# Fitting a nanobody to a pentapeptide repeat surface

How does a binder grip a surface crowded with charges? The target, a Planococcaceae sequence with eight pentapeptide repeats, presents strands and loops where acidic and basic side chains mingle with a few nonpolar ones. Covering nonpolar atoms is generally favorable, but burying a polar group costs energy unless a partner replaces the water it loses.

Target sequence: MKKSKRAEPLISESLDVKTFQEALDDYYLADCKISQETIAYEAGEAMHVDKVIFENVNFLEVQWPRSEFIDVQFINCDLSNADFSRSVFHRAEFHNSKLVGTNFAEAGIRHTLFKDCVLNYAVFGFSLCNTSRFESSLMRYADFYEAELKQTEFTGCDLNEVNFVETSLNGVDLSSNSFENIQVTIEKLAGCKVSEPQALAFARQLGLEIG

Starting nanobody: EVQLLESGGGLVQPGGSLRLSCAASGFTSDFYFDSWVRQAPGKGPEWVSGIYSFPGLTYYADSVQGRFTISRDNSKNTLYLQMNSLRAEDTAVYYCARADDFSSYRRGRGGEFDSRGQGTLVTVSS

Folding the sequences together gives this model.
């Protein structure tokens, strides 16, 4: 089956470097690079981030729900426990970043890449992930409860203890990933590609003894 | 390609209400941003309101905040604009527009819409 290619962020190669305070204008950030900074901003309103690179930034548990991130890169950032619930990510990239316990519940995520990230305990419950990729990332105990995965790929990830309950895995190829145990809904496994060791792991979870 | 068709315009008294509809047909993706844009006689276009197809976030221009409500019925592939407490300055041709390639709708940084309807006239006059 032919899959749509993920679009990359549309960001100028010549971005001005600014501090967060210099760049922020009425909850809006645009056309800049923010580097080597700690952000502890309590917005109180939806944030709008458009064509921004964050590099080596520590987001101290920011509460930015219902926000939009369009054409954005996070490179070597710490986003642990940040709240992005019900936000929109479109053509976003997370590289080499820490997203432990980061809240993406109910978010719309499209054309987005998570590469070389730590997503342990991250929350994607009730989210829509469309044309997106998780690559070479640690995702232990991540929560995809009742998520919708459309043209979304997981490649080379550690998926041990990930929760996919009530999430259709039709069209999802797990074979390049690792897990001993993942939570699934049996009726929603149809069309999921797995390796032979992974198939045996599921059988053991179901209580089968393999001879 | 999606085709958009507006309806529901008409003549209404100040303080009245109207509900506009925008029916979409043709190819439709699952993830897009729909907007209402209006153009009053002799003026440039003004963005009025927008909604993401998911997670359903809504946005309004200051001029209509609290009076207009945008909504979407995904099962009917139809966008709505409920306009209450109408004023003479709301008189305009109202267009619906869809962007699959998002950009911020604020601060004059709006993106290009992929599709736009022909418009429906709203006249607010005593």
């Amino acid at each position: 089956m032919k899959k749509s290619k993920r679009a990359e962020p549309l960001i100028s190669e010549s971005l001005d470097v600014k501090t967060f305070q210099e760049a922020l204008d009425d909850y809006y950030l645009a056309d800049c690079k923010i580097s080597q900074e700690t952000i502890a901003y309590e917005a109180g309103e939806a944030m709008h981030v458009d064509k921004v690179i964050f590099e080596n930034v520590n987001f101290l548990e920011v509460q930015w729900p219902r926000s939009e991130f369009i054409d954005v890169q996070f490179i070597n950032c710490d986003l642990s426990n940040a709240d992005f619930s019900r936000s929109v990510f479109h053509r976003a990239e997370f590289h080499n970043s820490k997203l432990v316990g980061t809240n993406f519940a109910e978010a719309g995520i499209r054309h987005t890449l998570f590469k070389d990230c730590v997503l342990n305990y991250a929350v994607f419950g009730f989210s829509l992930c469309n044309t997106s990729r998780f690559e070479s990332s640690l995702m232990r105990y991540a929560d995809f409860y009742e998520a919708e995965l459309k043209q979304t790929e997981f490649t080379g990830c550690d998926l041990n203890e990930v929760n996919f309950v009530e999430t259709s895995l039709n069209g999802v190829d797990l074979s390049s990933n690792s897990f001993e145990n993942i939570q699934v809904t049996i009726e929603k496994l149809a069309g999921c590609k797995v390796s032979e060791p992974q198939a045996l792991a599921f059988a053991r979870q179901l209580g089968l003894e393999i001879g | 390609e999606v085709q958009l068709l507006e309806s529901g315009g008409g003549l209404v008294q100040p303080g009245g209400s109207l509900r506009l509809s925008c029916a979409a047909s043709g190819f439709t993706s699952d993830f897009y941003f729909d907007s209402w844009v209006r153009q009053a006689p002799g003026k440039g276009p003004e963005w009025v309101s927008g909604i993401y197809s998911f997670p359903g976030l809504t946005y309004y221009a200051d001029s209509v905040q609290g009076r207009f409500t945008i909504s979407r019925d995904n099962s009917k592939n139809t966008l709505y604009l409920q306009m209450n407490s109408l004023r003479a300055e709301d008189t305009a041709v109202y267009y619906c527009a869809r962007a699959d390639d998002f950009s911020s709708y604020r601060r004059g940084r709006g993106g290009e819409f992929d599709s736009r309807g022909q418009g429906t006239l709203v006249t607010v006059s005593s």

All structures and binding outcomes here are computed, not measured. Residues are numbered sequentially along each chain, not by an antibody scheme.

## 1. Lysine in place of Ser104

Ser104, in the binder's CDR3 loop, only grazes target Tyr28 and Asp50. The mutant is predicted to bind about as tightly as the starting design, which remains the running best.

Lysine finds no steady partner, and salt bridges elsewhere are both gained and lost. Adding a positive charge near an acid does not guarantee that they pair.

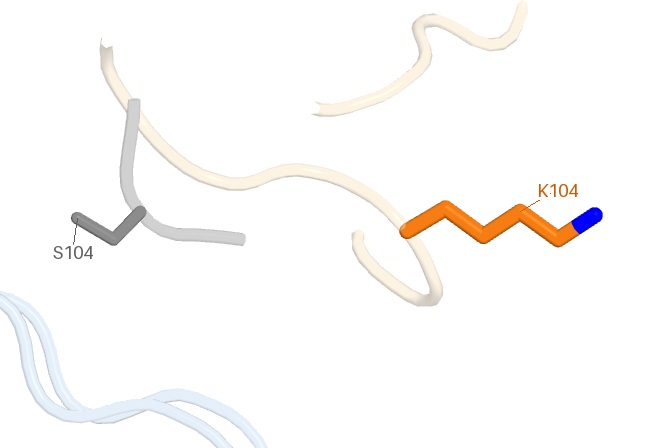
Lysine in place of binder Ser104, with the old side chain gray and the new one orange; target residues, blue in close-ups, are too distant to appear. Throughout, dashed lines are the polar contacts of just the one model drawn; the discussion ignores those that don't recur across predictions.

## 2. Threonine in place of Tyr59, alanine in place of Arg107

Tyr59 in CDR2 rests against target His48. Arg107 in CDR3 lies against target Tyr28 and forms salt bridges with Asp25 and Asp26. Together, the swaps are predicted to benefit binding, and this mutant becomes the running best.

Thr59 just brushes target His48 and Glu68, Ala107 has no steady contact, and binder Leu57 now reaches target Val88. Smaller side chains may let the loops settle better, but the contacts do not explain the gain, and neither swap can be credited alone.

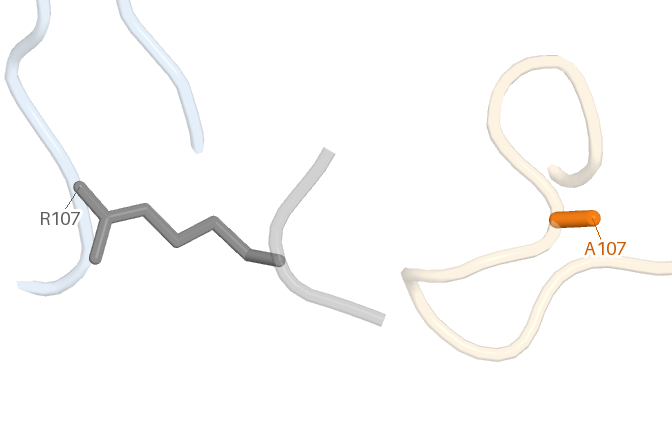
Alanine in place of binder Arg107, with no target residue near enough to draw.

## 3. Asparagine in place of Tyr52

Tyr52 in CDR2 hydrogen-bonds to target Glu68 and presses against both it and Val88. Set against the running best, this mutant is a far weaker binder in the prediction.

No reliable pose emerges, so new contacts cannot be read. Asparagine can hydrogen-bond too, but probably lacks the reach and ring surface to serve both partners.

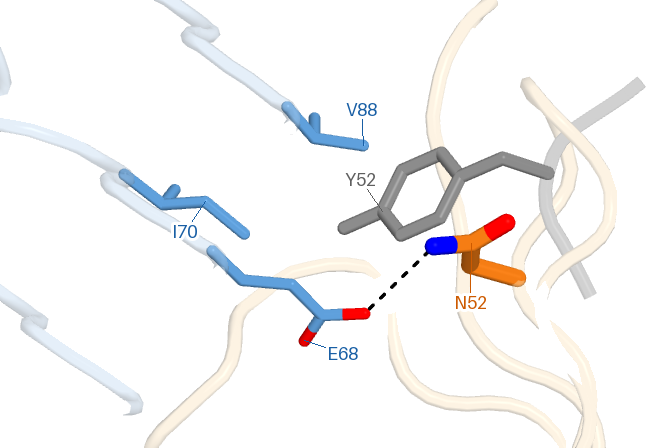
Asparagine in place of binder Tyr52, beside target Glu68, Ile70 and Val88.

## 4. Aspartate in place of Phe54

Phe54 in CDR2 covers a patch formed by target Glu106, Ala107, Gly108, Ser127 and Leu128. The swap gives a predicted affinity that is severely compromised.

The binder cannot be placed with confidence. Aspartate likely forfeits the ring's broad contact while bringing a negative charge toward target Glu106.

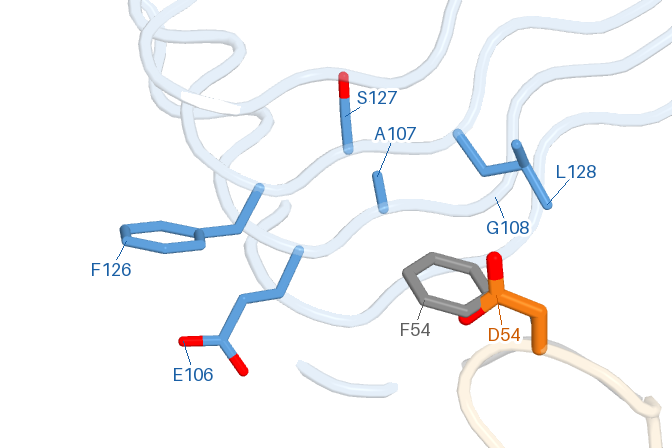
Aspartate in place of binder Phe54, with target Glu106 to Gly108 and Phe126 to Leu128.

## 5. Threonine in place of Phe31

Phe31 in CDR1 leans on target Gly108, Arg110 and Leu128. With this swap, the binder is expected to bind more strongly, and Thr31 joins the running best.

Threonine stays against target Arg110, makes a backbone hydrogen bond with it, and hydrogen-bonds to Asn130. Elsewhere, binder Tyr105 gains a hydrogen bond to target Glu68. A small hydroxyl-bearing residue seems to suit this polar spot better than a nonpolar ring.

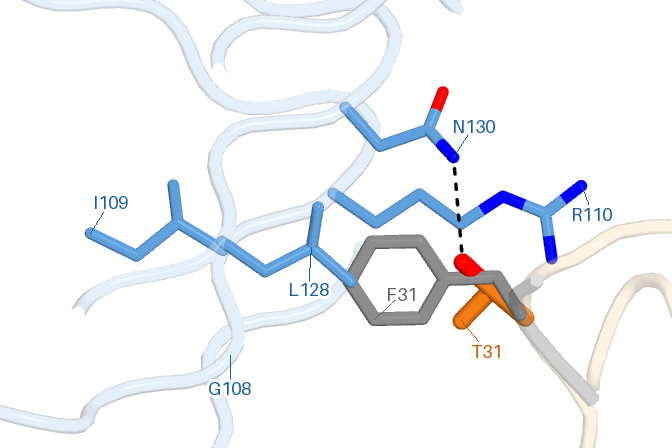
Threonine in place of binder Phe31, near target Gly108, Arg110, Leu128 and Asn130.

## 6. Methionine in place of Phe54, asparagine in place of Asp101

Binder Phe54 covers the patch around target Ala107, while Asp101 in CDR3 currently has no steady partner. The modelled complex holds together far less tightly than that of the running best.

Its geometry is uncertain. Flexible methionine may be a poor substitute for a flat ring, although the lost charge at binder position 101 could also matter.

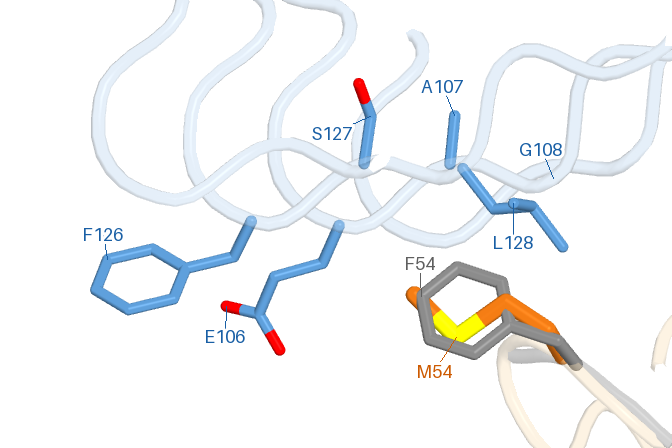
Methionine in place of binder Phe54, with target Glu106 to Gly108 and Phe126 to Leu128.

## 7. Asparagine in place of Tyr52, glutamate in place of Asp101

Binder Tyr52 engages target Glu68 and Val88, whereas binder Asp101 makes no lasting contact. This pair of swaps is predicted to be highly detrimental to binding.

There is no dependable pose. Asn52 alone is damaging in mutant 3, so it probably accounts for the loss, and the longer acid offers no rescue.

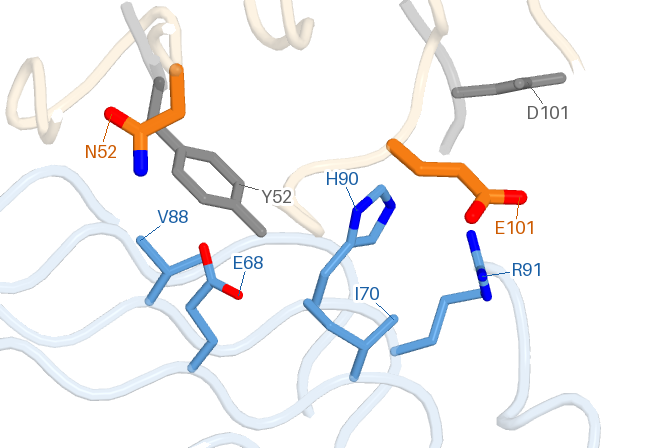
Asparagine and glutamate in place of binder Tyr52 and Asp101, with target Glu68, Val88, His90 and Arg91.

## 8. Phenylalanine in place of Tyr52, tyrosine in place of Ser103

Binder Tyr52 hydrogen-bonds to target Glu68, and Ser103 in CDR3 skims target Leu10 and Arg91. Compared with the running best, the mutant is computed to be a much weaker binder.

No trustworthy arrangement results. Phenylalanine keeps the ring but lacks the hydroxyl, which suggests that the hydrogen bond matters. Crowding by the bulky Tyr103 is another possible cause.

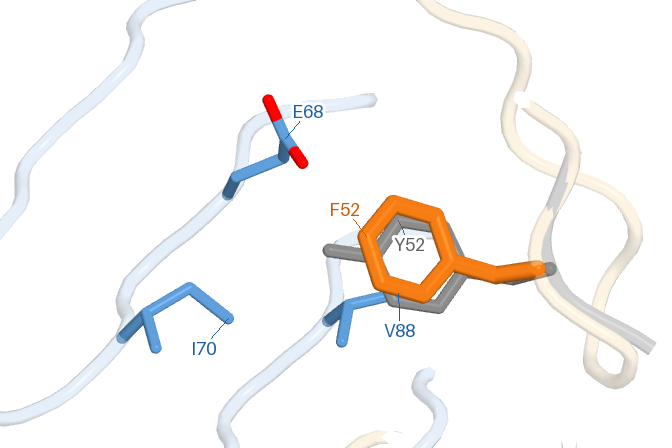
Phenylalanine in place of binder Tyr52, beside target Glu68, Ile70 and Val88.

## 9. Tryptophan in place of Phe54, lysine in place of Pro55

Binder Phe54 sits over target Ala107 and its neighbors, while binder Pro55 meets target Arg86 and Val88. Introduced together, the swaps sharply reduce the modelled affinity.

The pose is unresolved. Tryptophan may be too large for the patch, or lysine may loosen the loop and repel target Arg86.

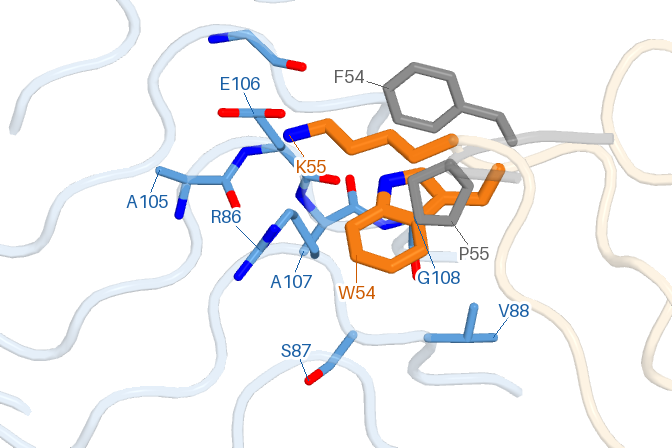
Tryptophan and lysine in place of binder Phe54 and Pro55, near target Arg86, Val88, Glu106 and Phe126.

## 10. Serine in place of Asp30, isoleucine in place of Phe54

Asp30 in CDR1 forms a salt bridge with target Lys150, and binder Phe54 occupies its usual patch. So altered, the binder is expected to bind far less strongly.

It finds no convincing placement. Serine cannot keep the salt bridge, and branched isoleucine probably cannot lie as flat as a ring. Either could be responsible.

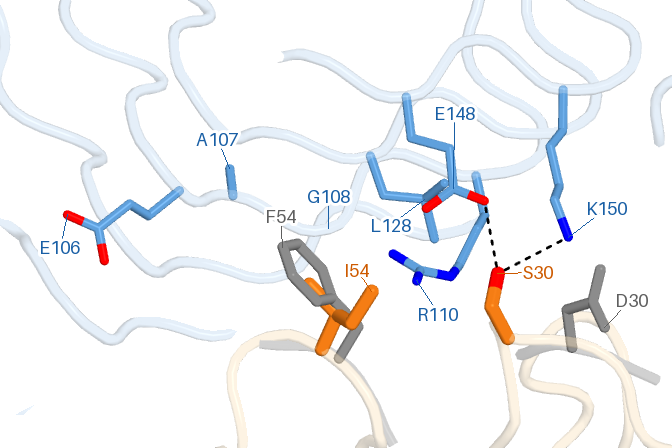
Serine and isoleucine in place of binder Asp30 and Phe54, with target Glu106, Arg110, Leu128, Glu148 and Lys150.

## 11. Valine in place of Ser103, glutamine in place of Gly108

Binder Ser103 lightly touches target Leu10 and Arg91. The binder's own Gly108, in CDR3, makes a backbone hydrogen bond to target Glu68. The predicted complex is less tight than that of the running best.

Val103 only grazes target Glu68 and Ile70, and Gln108 holds no steady contact. Binder Thr31 and Tyr105 lose their hydrogen bonds to target Asn130 and Glu68, respectively. Glycine may allow a loop shape that glutamine resists, though valine could contribute.

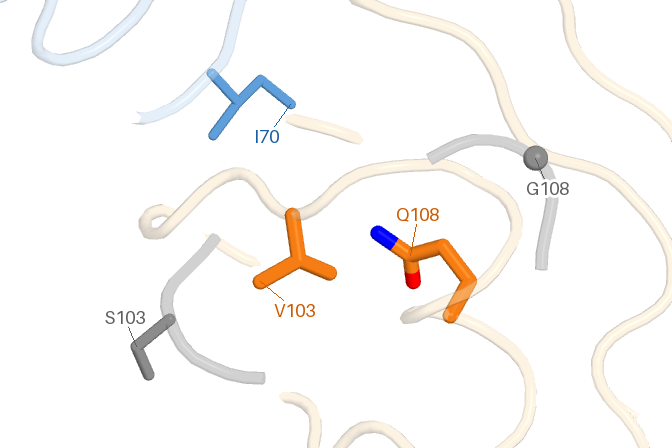
Valine and glutamine in place of binder Ser103 and Gly108, with target Ile70.

## 12. Tyrosine in place of Asp100, threonine in place of Ser103

Asp100 in CDR3 makes a backbone hydrogen bond to target Arg110, and binder Ser103 brushes target Leu10 and Arg91. The combination is predicted to help binding, and both swaps enter the running best.

Tyr100 keeps the backbone bond, while Thr103 just reaches target Ile70 and Arg91. Binder Asp101 gains a hydrogen bond to target His90 and a salt bridge with Arg91, though binder Tyr105 and Arg106 lose contacts. The pair may act indirectly, by repositioning CDR3.

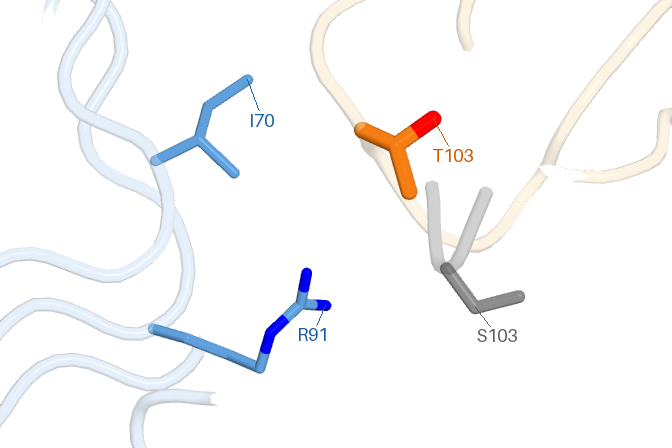
Threonine in place of binder Ser103, near target Ile70 and Arg91.

## 13. Valine in place of Tyr52, histidine in place of Ser104

Binder Tyr52 spans target Glu68 and Val88, and binder Ser104 now rests on target Asp50. Next to the running best, this mutant is a far weaker binder as modelled.

Its contacts cannot be assigned reliably. Valine offers neither ring nor hydroxyl, a likely cause given the other swaps at position 52, but histidine's share is unknown.

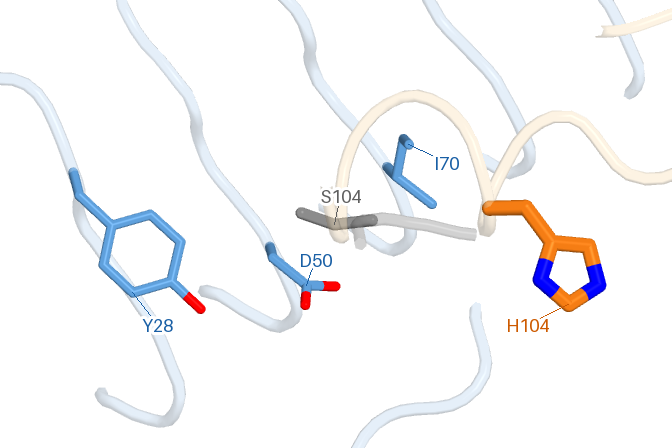
Histidine in place of binder Ser104, with target Tyr28, Asp50 and Ile70.

## 14. Alanine in place of Thr59, threonine in place of Phe102

Binder Thr59 now sits against target His48 and Glu68. Phe102 in CDR3 lies on target His90 and makes a backbone hydrogen bond to Arg91. These swaps leave the predicted affinity greatly compromised.

Ala59 has no steady contact, and Thr102 keeps the backbone bond but leaves target His90. Shrinking both side chains probably removes too much contact surface, despite new polar contacts from CDR1.

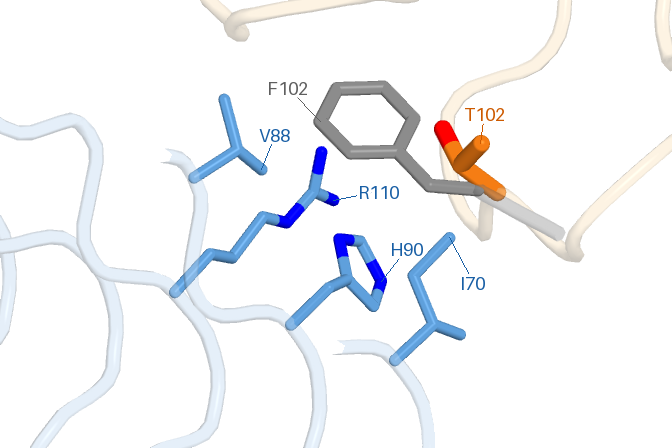
Threonine in place of binder Phe102, with target Ile70, Val88, His90 and Arg110.

## 15. Tyrosine in place of Thr59, proline in place of Phe102

Binder Thr59 touches target His48 and Glu68, and binder Phe102 engages target His90 and Arg91. With both swaps, the binder is expected to bind much less strongly.

The restored Tyr59 meets only target His48. Pro102 touches target Ile70 and His90, but the backbone bond to Arg91 disappears, as does binder Asp30's salt bridge with target Lys150. Proline, rigid and without an amide hydrogen, may distort CDR3, though tyrosine may share the blame.

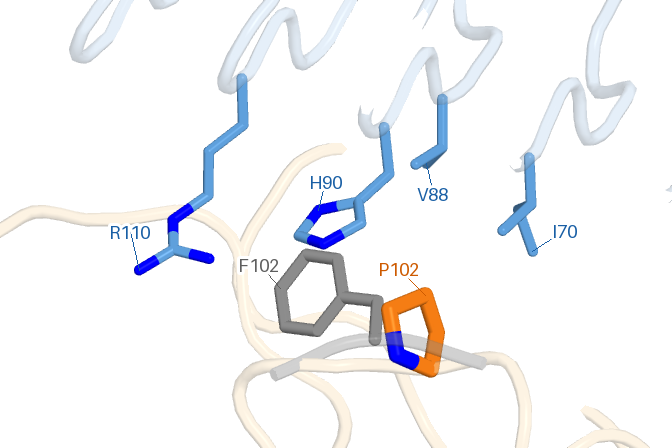
Proline in place of binder Phe102, with target Ile70, Val88, His90 and Arg110.

## What this target wants from a binder

Mutant 12 is the overall best, carrying Thr31, Thr59, Tyr100, Thr103 and Ala107. Its interface is modelled with confidence, and it is predicted to bind far better than the start.

Final sequence: EVQLLESGGGLVQPGGSLRLSCAASGFTSDTYFDSWVRQAPGKGPEWVSGIYSFPGLTTYADSVQGRFTISRDNSKNTLYLQMNSLRAEDTAVYYCARAYDFTSYRAGRGGEFDSRGQGTLVTVSS

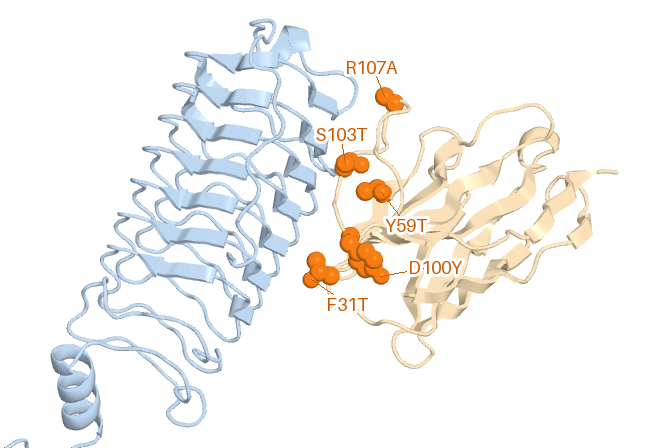
The whole final complex, with the target pale blue, the binder pale orange and side chains that differ from the start as orange spheres.

The predictions favor two aromatic anchors in CDR2: tyrosine at 52, for target Glu68 and Val88, and phenylalanine at 54, for the patch around target Ala107. Every mutant that replaces either fares far worse. Binder Phe102, on target His90, appears to be a third anchor, although it is only changed alongside position 59.

Around these rings, the predictions favor a small polar side chain at binder position 31, facing target Arg110 and Asn130. The best model also pairs binder Asp30 with target Lys150, binder Asp101 with target Arg91, and binder Arg109 with target Asp31 and Asp50. In the binder, Thr59 with Ala107 and Tyr100 with Thr103 are supported only as pairs.

The predictions argue against replacing the anchors, even with similar side chains, and more tentatively against disturbing binder Pro55 or Gly108. They also give no reason to add a charge that has no well-placed partner.